# A nanobody on the helical face of a LuxR-related regulator

The surface that this nanobody covers is largely helical, with leucine, valine and isoleucine side chains lying among polar residues and exposed backbone groups. It belongs to a LuxR C-terminal-related transcriptional regulator from Nocardiaceae. All structures and binding effects described here are computed, and none is measured in a laboratory.

Target sequence: MRLSDREIEILRMWLMTESKAEVAACLHVTVATVSTHIARIREKYTRVGRPAPTKTALLVRALQDGVITIDEL

Starting nanobody: QVQLVESGGGLVQAGGSLRLSCAASGLTGPTILVGWFRQAPGKEREFVAAIVGEDHPKYADSVKGRFTISRDNSKNTQYLQMNSLKPEDTAVYYCAALVADPDDDDKWYRYWGQGTQVTVSS

Backbone model:
């Protein structure tokens, strides 16, 4: 399973912030656009049998895959 | 309240071993991560080892092959077995946990213990 550079950027920023609104503001997009990208990221995880239905589940996946490091949290 | 209590630190000669323990109490939700950080005088706190999710250990490069993290869920306790200790391992070792909010799937909280001193003499 492979995330694009844009997907990694969105996922990292969302995991490091409290809200999608903060991500949207930083990336100059809408909250709806952020939500769409997060949904696509979740679909990719589901397709490989590693579902991530919550933000905490996504954090676990990102840490396991090295998308974000423990030092950054 | 969640509390993490470390034990097992001490003074040991280079090449020796220590086993650190961290007992958790008051857990309010599932753990995302349990692990260890360390801080030497005048240095930033650095990652040592963790278990991510149920059973995915991660180690800092400086300790791989020498340190082993494990846990006993029945006791809510995690362990750090430290072998082949070096003087540069001298630090205060902190137990850490990320704990999911029981009511909000999008929140988690970070907890730290008070720390236990490990001193490795040459």
């Amino acid at each position: 399973m492979r995330l694009s550079d844009r997907e990694i950027e969105i996922l990292r920023m969302w995991l490091m912030t409290e809200s999608k609104a903060e991500v949207a503001a930083c990336l100059h997009v809408t909250v709806a656009t952020v939500s769409t990208h997060i949904a696509r990221i979740r679909e990719k995880y589901t397709r490989v049998g590693r579902p991530a239905p919550t933000k905490t589940a996504l954090l676990v996946r990102a840490l396991q895959d090295g998308v974000i490091t423990i030092d950054e949290l | 309240q969640v509390q993490l209590v470390e034990s097992g630190g001490g003074l040991v000669q280079a090449g020796g071993s220590l086993r650190l323990s961290c007992a958790a109490s008051g857990l309010t939700g599932p753990t995302i991560l349990v692990g260890w950080f360390r801080q030497a005088p005048g240095k930033e706190r650095e990652f040592v080892a963790a278990i991510v999710g149920e059973d995915h250990p991660k180690y800092a490069d400086s300790v791989k092959g020498r340190f082993t993290i494990s846990r006993d869920n029945s006791k809510n306790t995690q362990y750090l077995q430290m072998n082949s200790l070096k003087p540069e391992d001298t630090a205060v070792y902190y137990c850490a946990a990320l704990v999911a909010d029981p009511d909000d799937d999008d929140k988690w909280y970070r907890y730290w213990g008070q720390g236990t001193q490990v001193t490795v003499s040459s």

Residues are numbered sequentially along each chain, not by an antibody scheme. In the starting design, which is the first lead, CDR3 lies against target L15, T54, K55, T56 and L59 and reaches the terminal L73. CDR2 covers target V60, L63 and Q64. CDR1 touches target T56 and L59 and joins framework residues F37 and F47 around target I70.

## Step 1: K107->S

Binder K107, in CDR3, only grazes target T56. The model suggests that K107->S leaves affinity where it was. Serine stays just as marginal, so the long, charged side chain probably contributes little. The starting design remains the current lead.

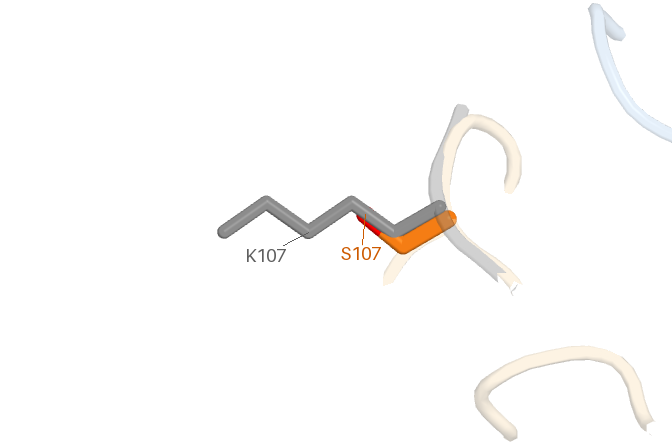
Close-up of K107->S, with the old side chain gray and the new one orange; target residues, blue in other close-ups, are too distant to appear. Throughout, dashed lines are the polar contacts of just the one model drawn; the text counts only contacts that most of the models share.

## Step 2: V52->I + H56->F

In CDR2, binder V52 rests against target V60, L63 and Q64, and binder H56 against Q64. With both changed, predicted affinity is maintained. Isoleucine keeps the valine's contacts and also reaches target I70, while phenylalanine takes over the contact with Q64. The extra hydrophobic surface seems to add little, and the pair is not kept.

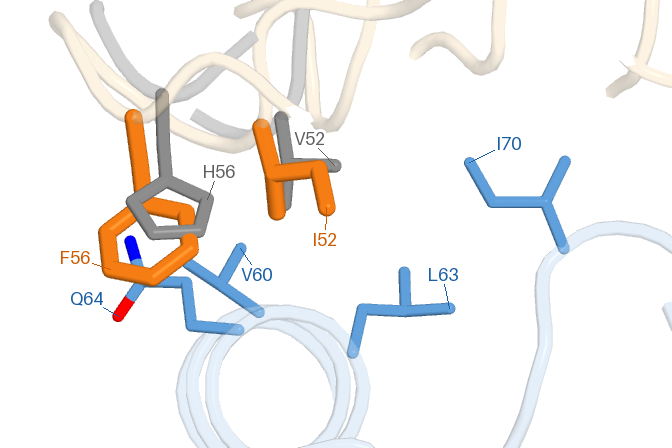
V52->I + H56->F beside target V60, L63, Q64 and I70.

## Step 3: K58->W + W108->S

Binder K58, in CDR2, hydrogen-bonds to the backbone of target L63 and leans on Q64. Binder W108, in CDR3, spans target L15, K55, T56 and L59. Given both changes, the nanobody is expected to bind far worse, and the current lead stands.

The pose shifts. The new W58 lies on target L63 and I70, S108 hydrogen-bonds with target E18 and K55, and binder I32, L33 and V52 each lose a hydrophobic contact. Serine probably cannot replace the broad indole ring, although the lost lysine may matter too.

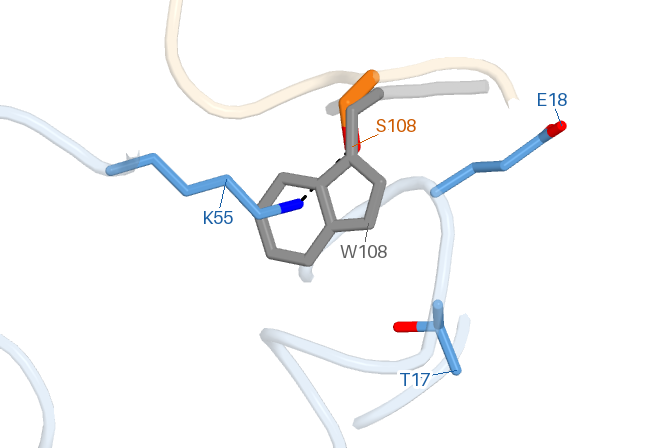
W108->S near target T17, E18 and K55, with the old binder laid onto the new pose.

## Step 4: D105->S + D106->N

In CDR3, binder D105 touches target T54 and pairs backbone to backbone with T56. Binder D106 lies against target K55 and hydrogen-bonds to its backbone. Against the current lead, this pair is predicted to tie on binding, and it is set aside. Those contacts all survive, and S105 adds a backbone hydrogen bond to target T56, which suggests that this stretch can hold without its negative charges.

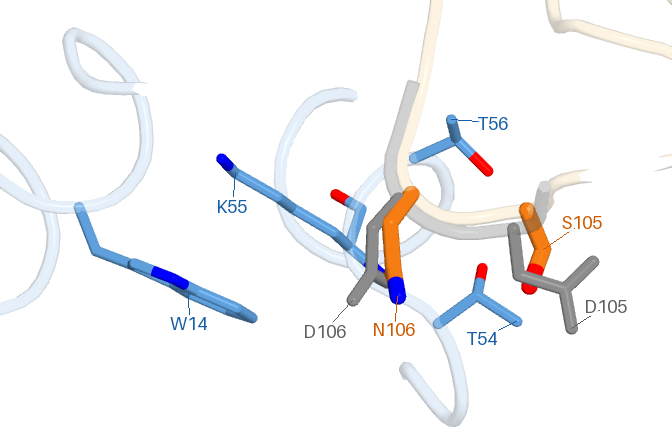
D105->S + D106->N with target W14, T54, K55 and T56.

## Step 5: H56->N + D105->N

Binder H56 touches target Q64, and binder D105 meets target T54 and T56. In the model, the double asparagine variant behaves as a binder equivalent to the current lead, which is retained. Both new residues preserve the old contacts. Additional hydrogen bonds, from N105 to target T56 and from binder K58 to the backbone of target Q64, bring no evident benefit.

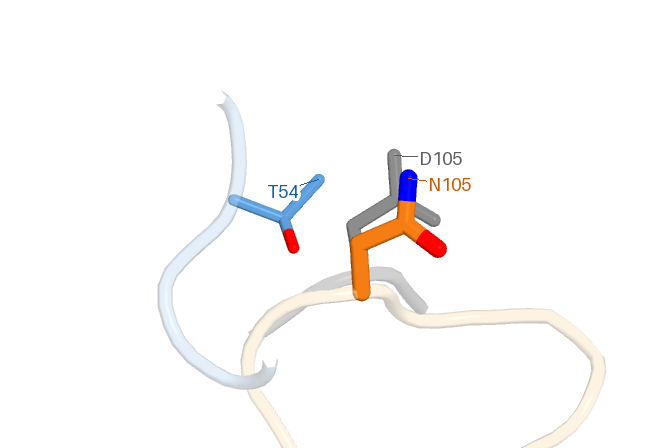
D105->N next to target T54.

## Step 6: R110->N

Binder R110, in CDR3, hydrogen-bonds to the backbone of target L73. The calculation suggests that R110->N leaves affinity unchanged. The shorter asparagine has no lasting contact, and polar contacts rearrange elsewhere, with gains at target Q64 and T54 and a loss at T56. The arginine's bond appears dispensable or compensated. The change is not adopted.

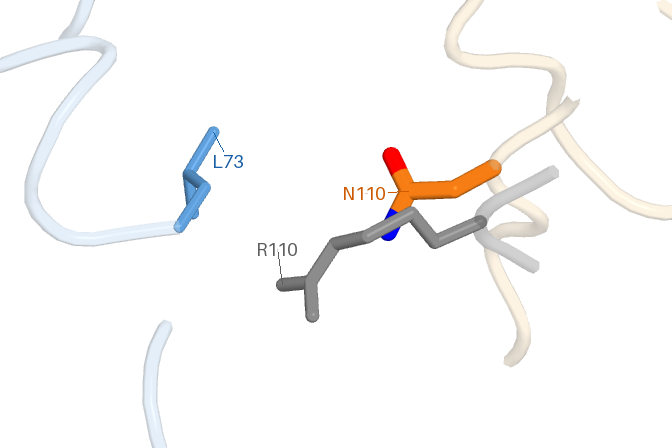
R110->N and target L73.

## Step 7: V52->Q + D106->T

Binder V52 sits on target V60, L63 and Q64, while binder D106 holds the backbone of target K55. Computed affinity after these changes: maintained.

Glutamine hydrogen-bonds to the backbone of target V60 and Q64, whereas threonine touches target K55 without the aspartate's hydrogen bond. Gains and losses may cancel, and the current lead stays.

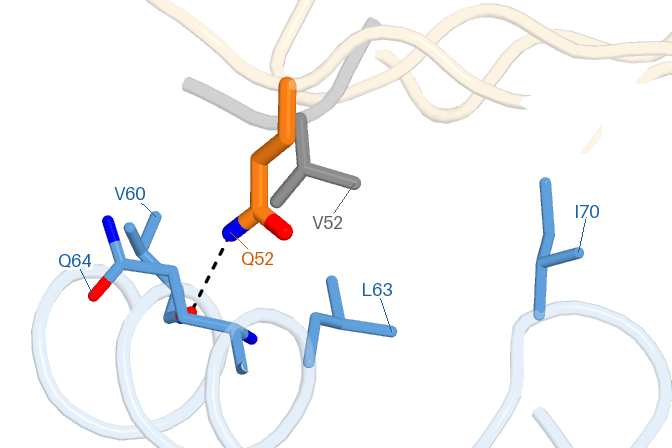
V52->Q among target V60, L63, Q64 and I70.

## Step 8: K58->R + W108->L

Arginine replaces the binder lysine at target L63 and Q64, and leucine replaces the tryptophan across target L15, K55, T56 and L59. With this pair, the nanobody is predicted to bind far worse, and the variant is dropped.

The model cannot place it reliably, so there are no new contacts to interpret. Charge at binder position 58 and hydrophobicity at 108 are both conserved, which implies that size or shape matters at one or both.

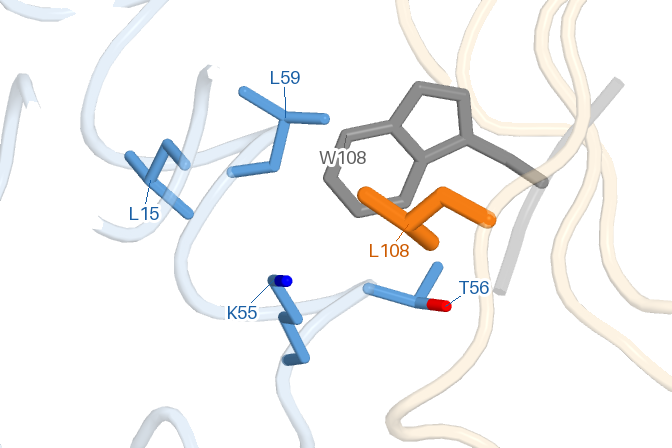
W108->L with target L15, K55, T56 and L59.

## Step 9: H56->N

Binder H56, whose ring lies on target Q64, now becomes asparagine alone. Against the current lead, H56->N loses on predicted binding and is discarded.

Asparagine makes no stable contact and the pose moves, costing contacts with target L59, V60 and I70. A ring may help seat CDR2, but it cannot be essential, since the same change is tolerated alongside D105->N in step 5. The contacts do not explain that difference.

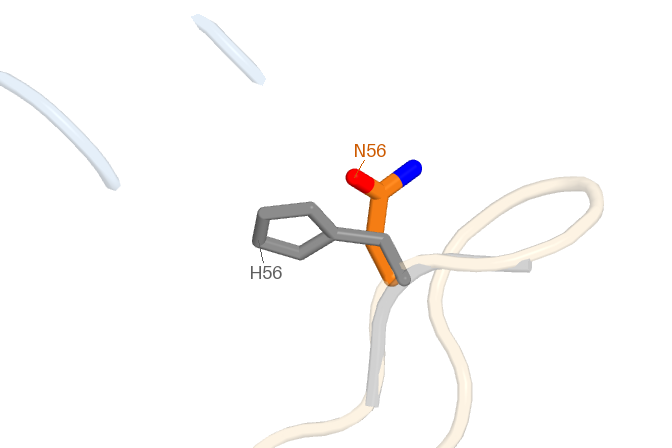
H56->N, with the old binder laid onto the new pose and no target residue near enough to draw.

## Step 10: A50->Y + D106->V

Binder A50, in CDR2, scarcely reaches target I70, and binder D106 bonds to the backbone of target K55. The variant behaves in the model as a compromised binder and is not kept.

Tyrosine hydrogen-bonds to the backbone of target L63, while binder K58 loses its own bond there and binder F47 leaves target I70. Valine touches target K55 without a hydrogen bond. The tyrosine may crowd its neighbours, though either change could carry the cost.

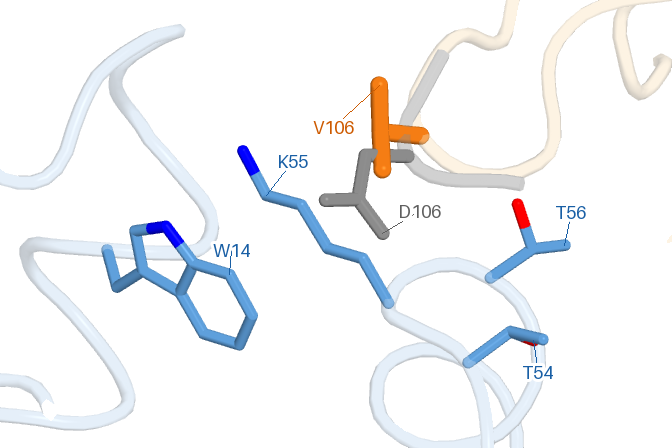
D106->V beside target W14, T54, K55 and T56.

## Step 11: I32->Q + W108->I

Binder I32, in CDR1, shares target T56 and L59 with binder W108, which also covers target L15 and K55. The model suggests that these changes leave affinity far lower than before, so the starting design still leads.

Glutamine merely brushes target T56, isoleucine retains only K55, and CDR2 loses contacts as well. Neither new residue covers target L59, and stripping this hydrophobic patch is a plausible cause.

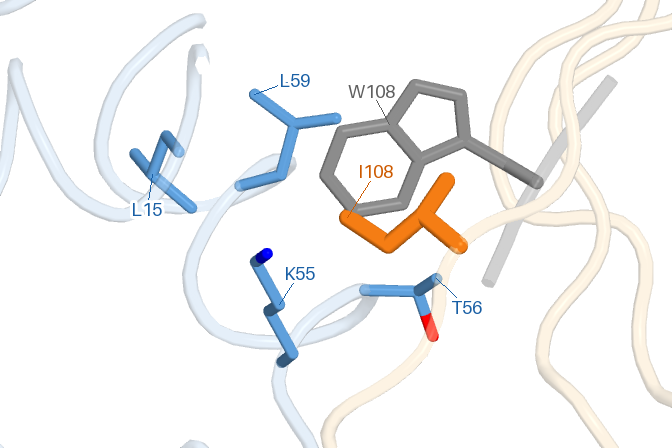
W108->I facing target L15, K55, T56 and L59.

## Step 12: L33->W

Binder L33, in CDR1, rests on target I70. With tryptophan in its place, predicted affinity is improved, and this variant becomes the current lead.

W33 has the same partner, and its larger ring probably covers the isoleucine more fully. In CDR3, binder D105 exchanges its backbone pairing with target T56 for hydrogen bonds to T54 and K55. The gain belongs to this single change, although part of it may be indirect.

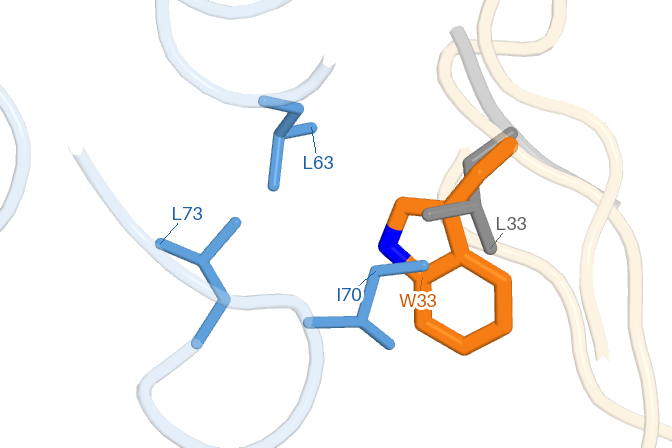
L33->W with target L63, I70 and L73.

## Step 13: A50->F + G53->T

In CDR2, binder A50 and G53 make only glancing contact with target I70 and V60, respectively. If given both changes, the nanobody is expected to bind worse, and neither is carried forward.

Phenylalanine reaches target I70 and T53 makes a backbone hydrogen bond to target Q64, but binder K58 again loses its bond to target L63. The echo of step 10 suggests that a ring at position 50 disturbs its surroundings, though neither step isolates it.

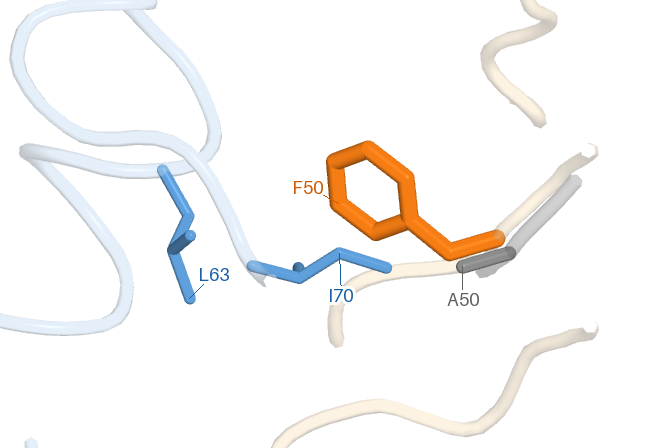
A50->F beside target L63 and I70.

## Step 14: H56->Y

In the current lead, binder H56 lies on target Q64 and hydrogen-bonds to its backbone. Against that lead, H56->Y is computed to tie on binding. Tyrosine reproduces both interactions, so one polar ring apparently serves as well as the other here. Histidine stays.

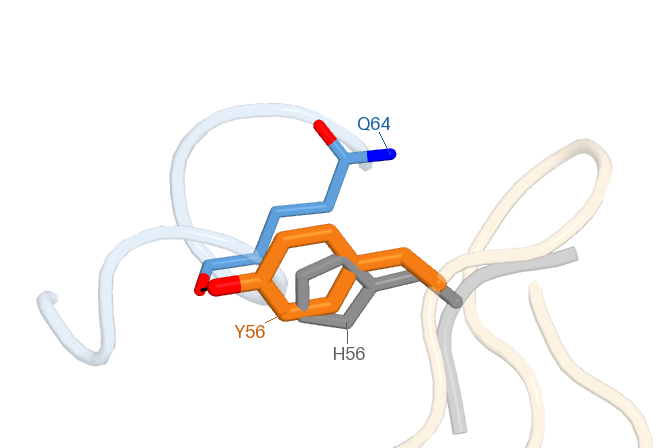
H56->Y at target Q64.

## Step 15: G53->V + D106->N

Binder G53 hardly touches target V60, and binder D106 now forms a salt bridge with target K55. The variant behaves computationally as an improved binder and becomes the current lead, with W33 retained.

Valine settles on target V60 and makes a backbone hydrogen bond to Q64, while asparagine hydrogen-bonds to target K55. Binder I32 also reaches target V60, and binder E54 forms a salt bridge with target R61. Better coverage of V60 is a likely reason, since D106->N is part of a tie in step 4, but the two changes are not separated.

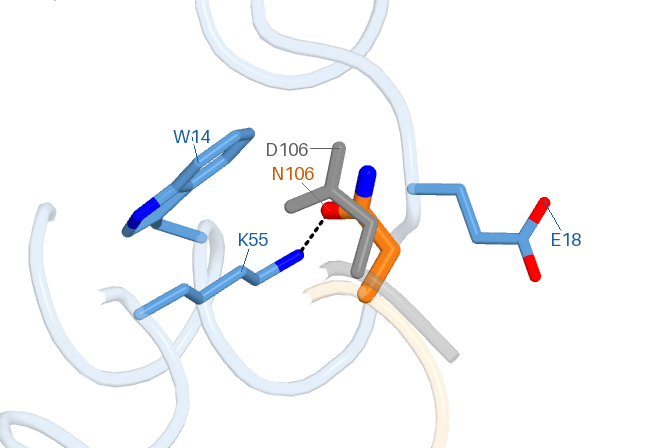
D106->N with target W14, E18 and K55.

## Step 16: H56->Y + N106->M

Binder H56 has no persistent contact in this lead, and binder N106 hydrogen-bonds to target K55. The model suggests that the pair leaves affinity higher than before, and both changes join the current lead.

Tyrosine restores contact with target Q64, which binder E54 and K58 also engage. Methionine lies against target W14 and K55, where its flexible, nonpolar chain may suit the indole and the lysine's hydrocarbon stem. The tie in step 14 points toward methionine, but the tyrosine now has different surroundings and may contribute.

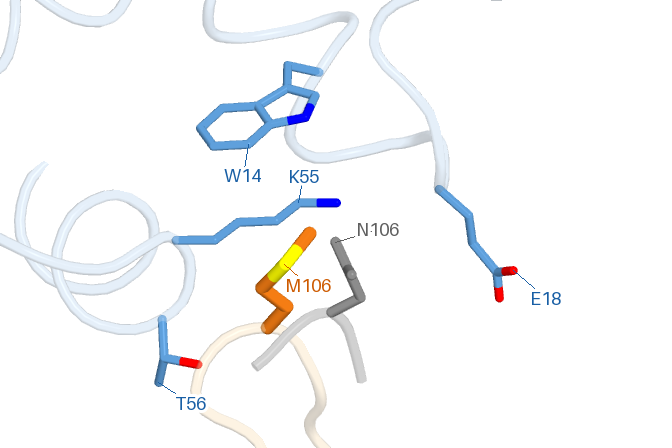
N106->M among target W14, E18, K55 and T56.

## Step 17: L98->H

Binder L98, in CDR3, only skims target L59 and L73. Predicted affinity with histidine: greatly worsened. The change is rejected.

Histidine presses against target L73, while binder E54 loses its salt bridge to target R61 and binder K58 loses its packing against target Q64 and I70. A polar ring may fit poorly beside these leucines and unsettle the wider interface, even though the residue it replaces makes little direct contact.

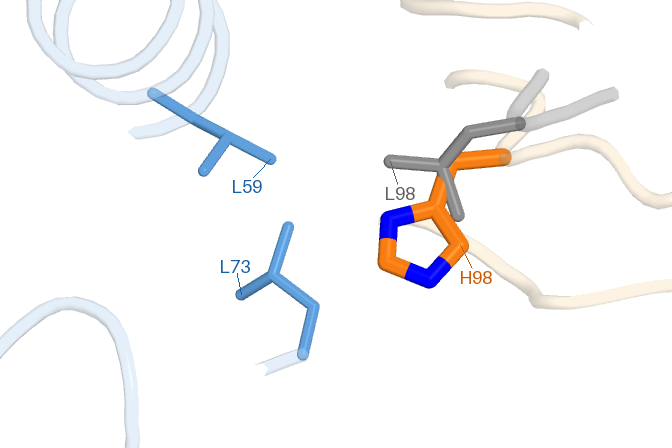
L98->H near target L59 and L73.

## What this target wants from a binder

The best design is the lead from step 16, which carries L33->W + G53->V + H56->Y + D106->M. It is predicted to bind far better than the start, and its interface is modelled with confidence.

Final nanobody: QVQLVESGGGLVQAGGSLRLSCAASGLTGPTIWVGWFRQAPGKEREFVAAIVVEDYPKYADSVKGRFTISRDNSKNTQYLQMNSLKPEDTAVYYCAALVADPDDDMKWYRYWGQGTQVTVSS

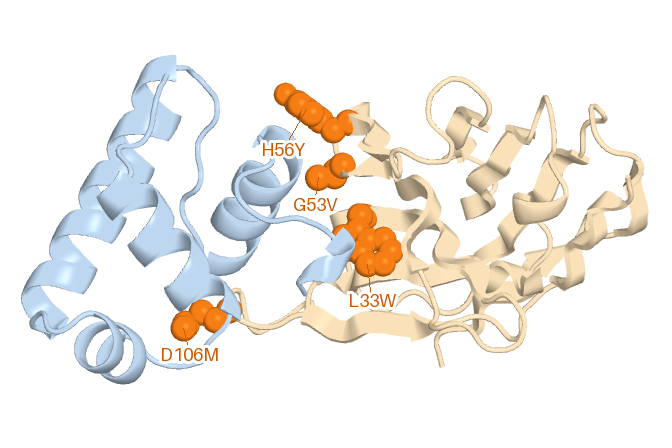
The whole final complex, with the target pale blue, the binder pale orange and side chains that differ from the start as orange spheres.

The predictions favor hydrophobic cover for the target's nonpolar residues. Aromatic binder W33, F37 and F47 surround target I70, branched binder I32, V52 and V53 cover target L59, V60 and L63, and binder W108 spans target K55, T56 and L59. A long, flexible side chain at binder position 106 extends this cover to target W14.

Polar contacts complete the favored interface: binder K58 bonds to the backbone of target L63 and Q64, acidic binder E54 pairs with target R61, and the backbone of binder position 105 meets target T56. A ring at binder position 56 suits target Q64. Positions 105, 107 and 110 of the binder tolerate the neutral polar replacements tried.

The predictions argue against histidine at binder position 98 and against asparagine alone at 56. They also disfavor replacing W108 or putting an aromatic ring at position 50, although that evidence comes only from paired changes, as does the case for keeping I32 and K58.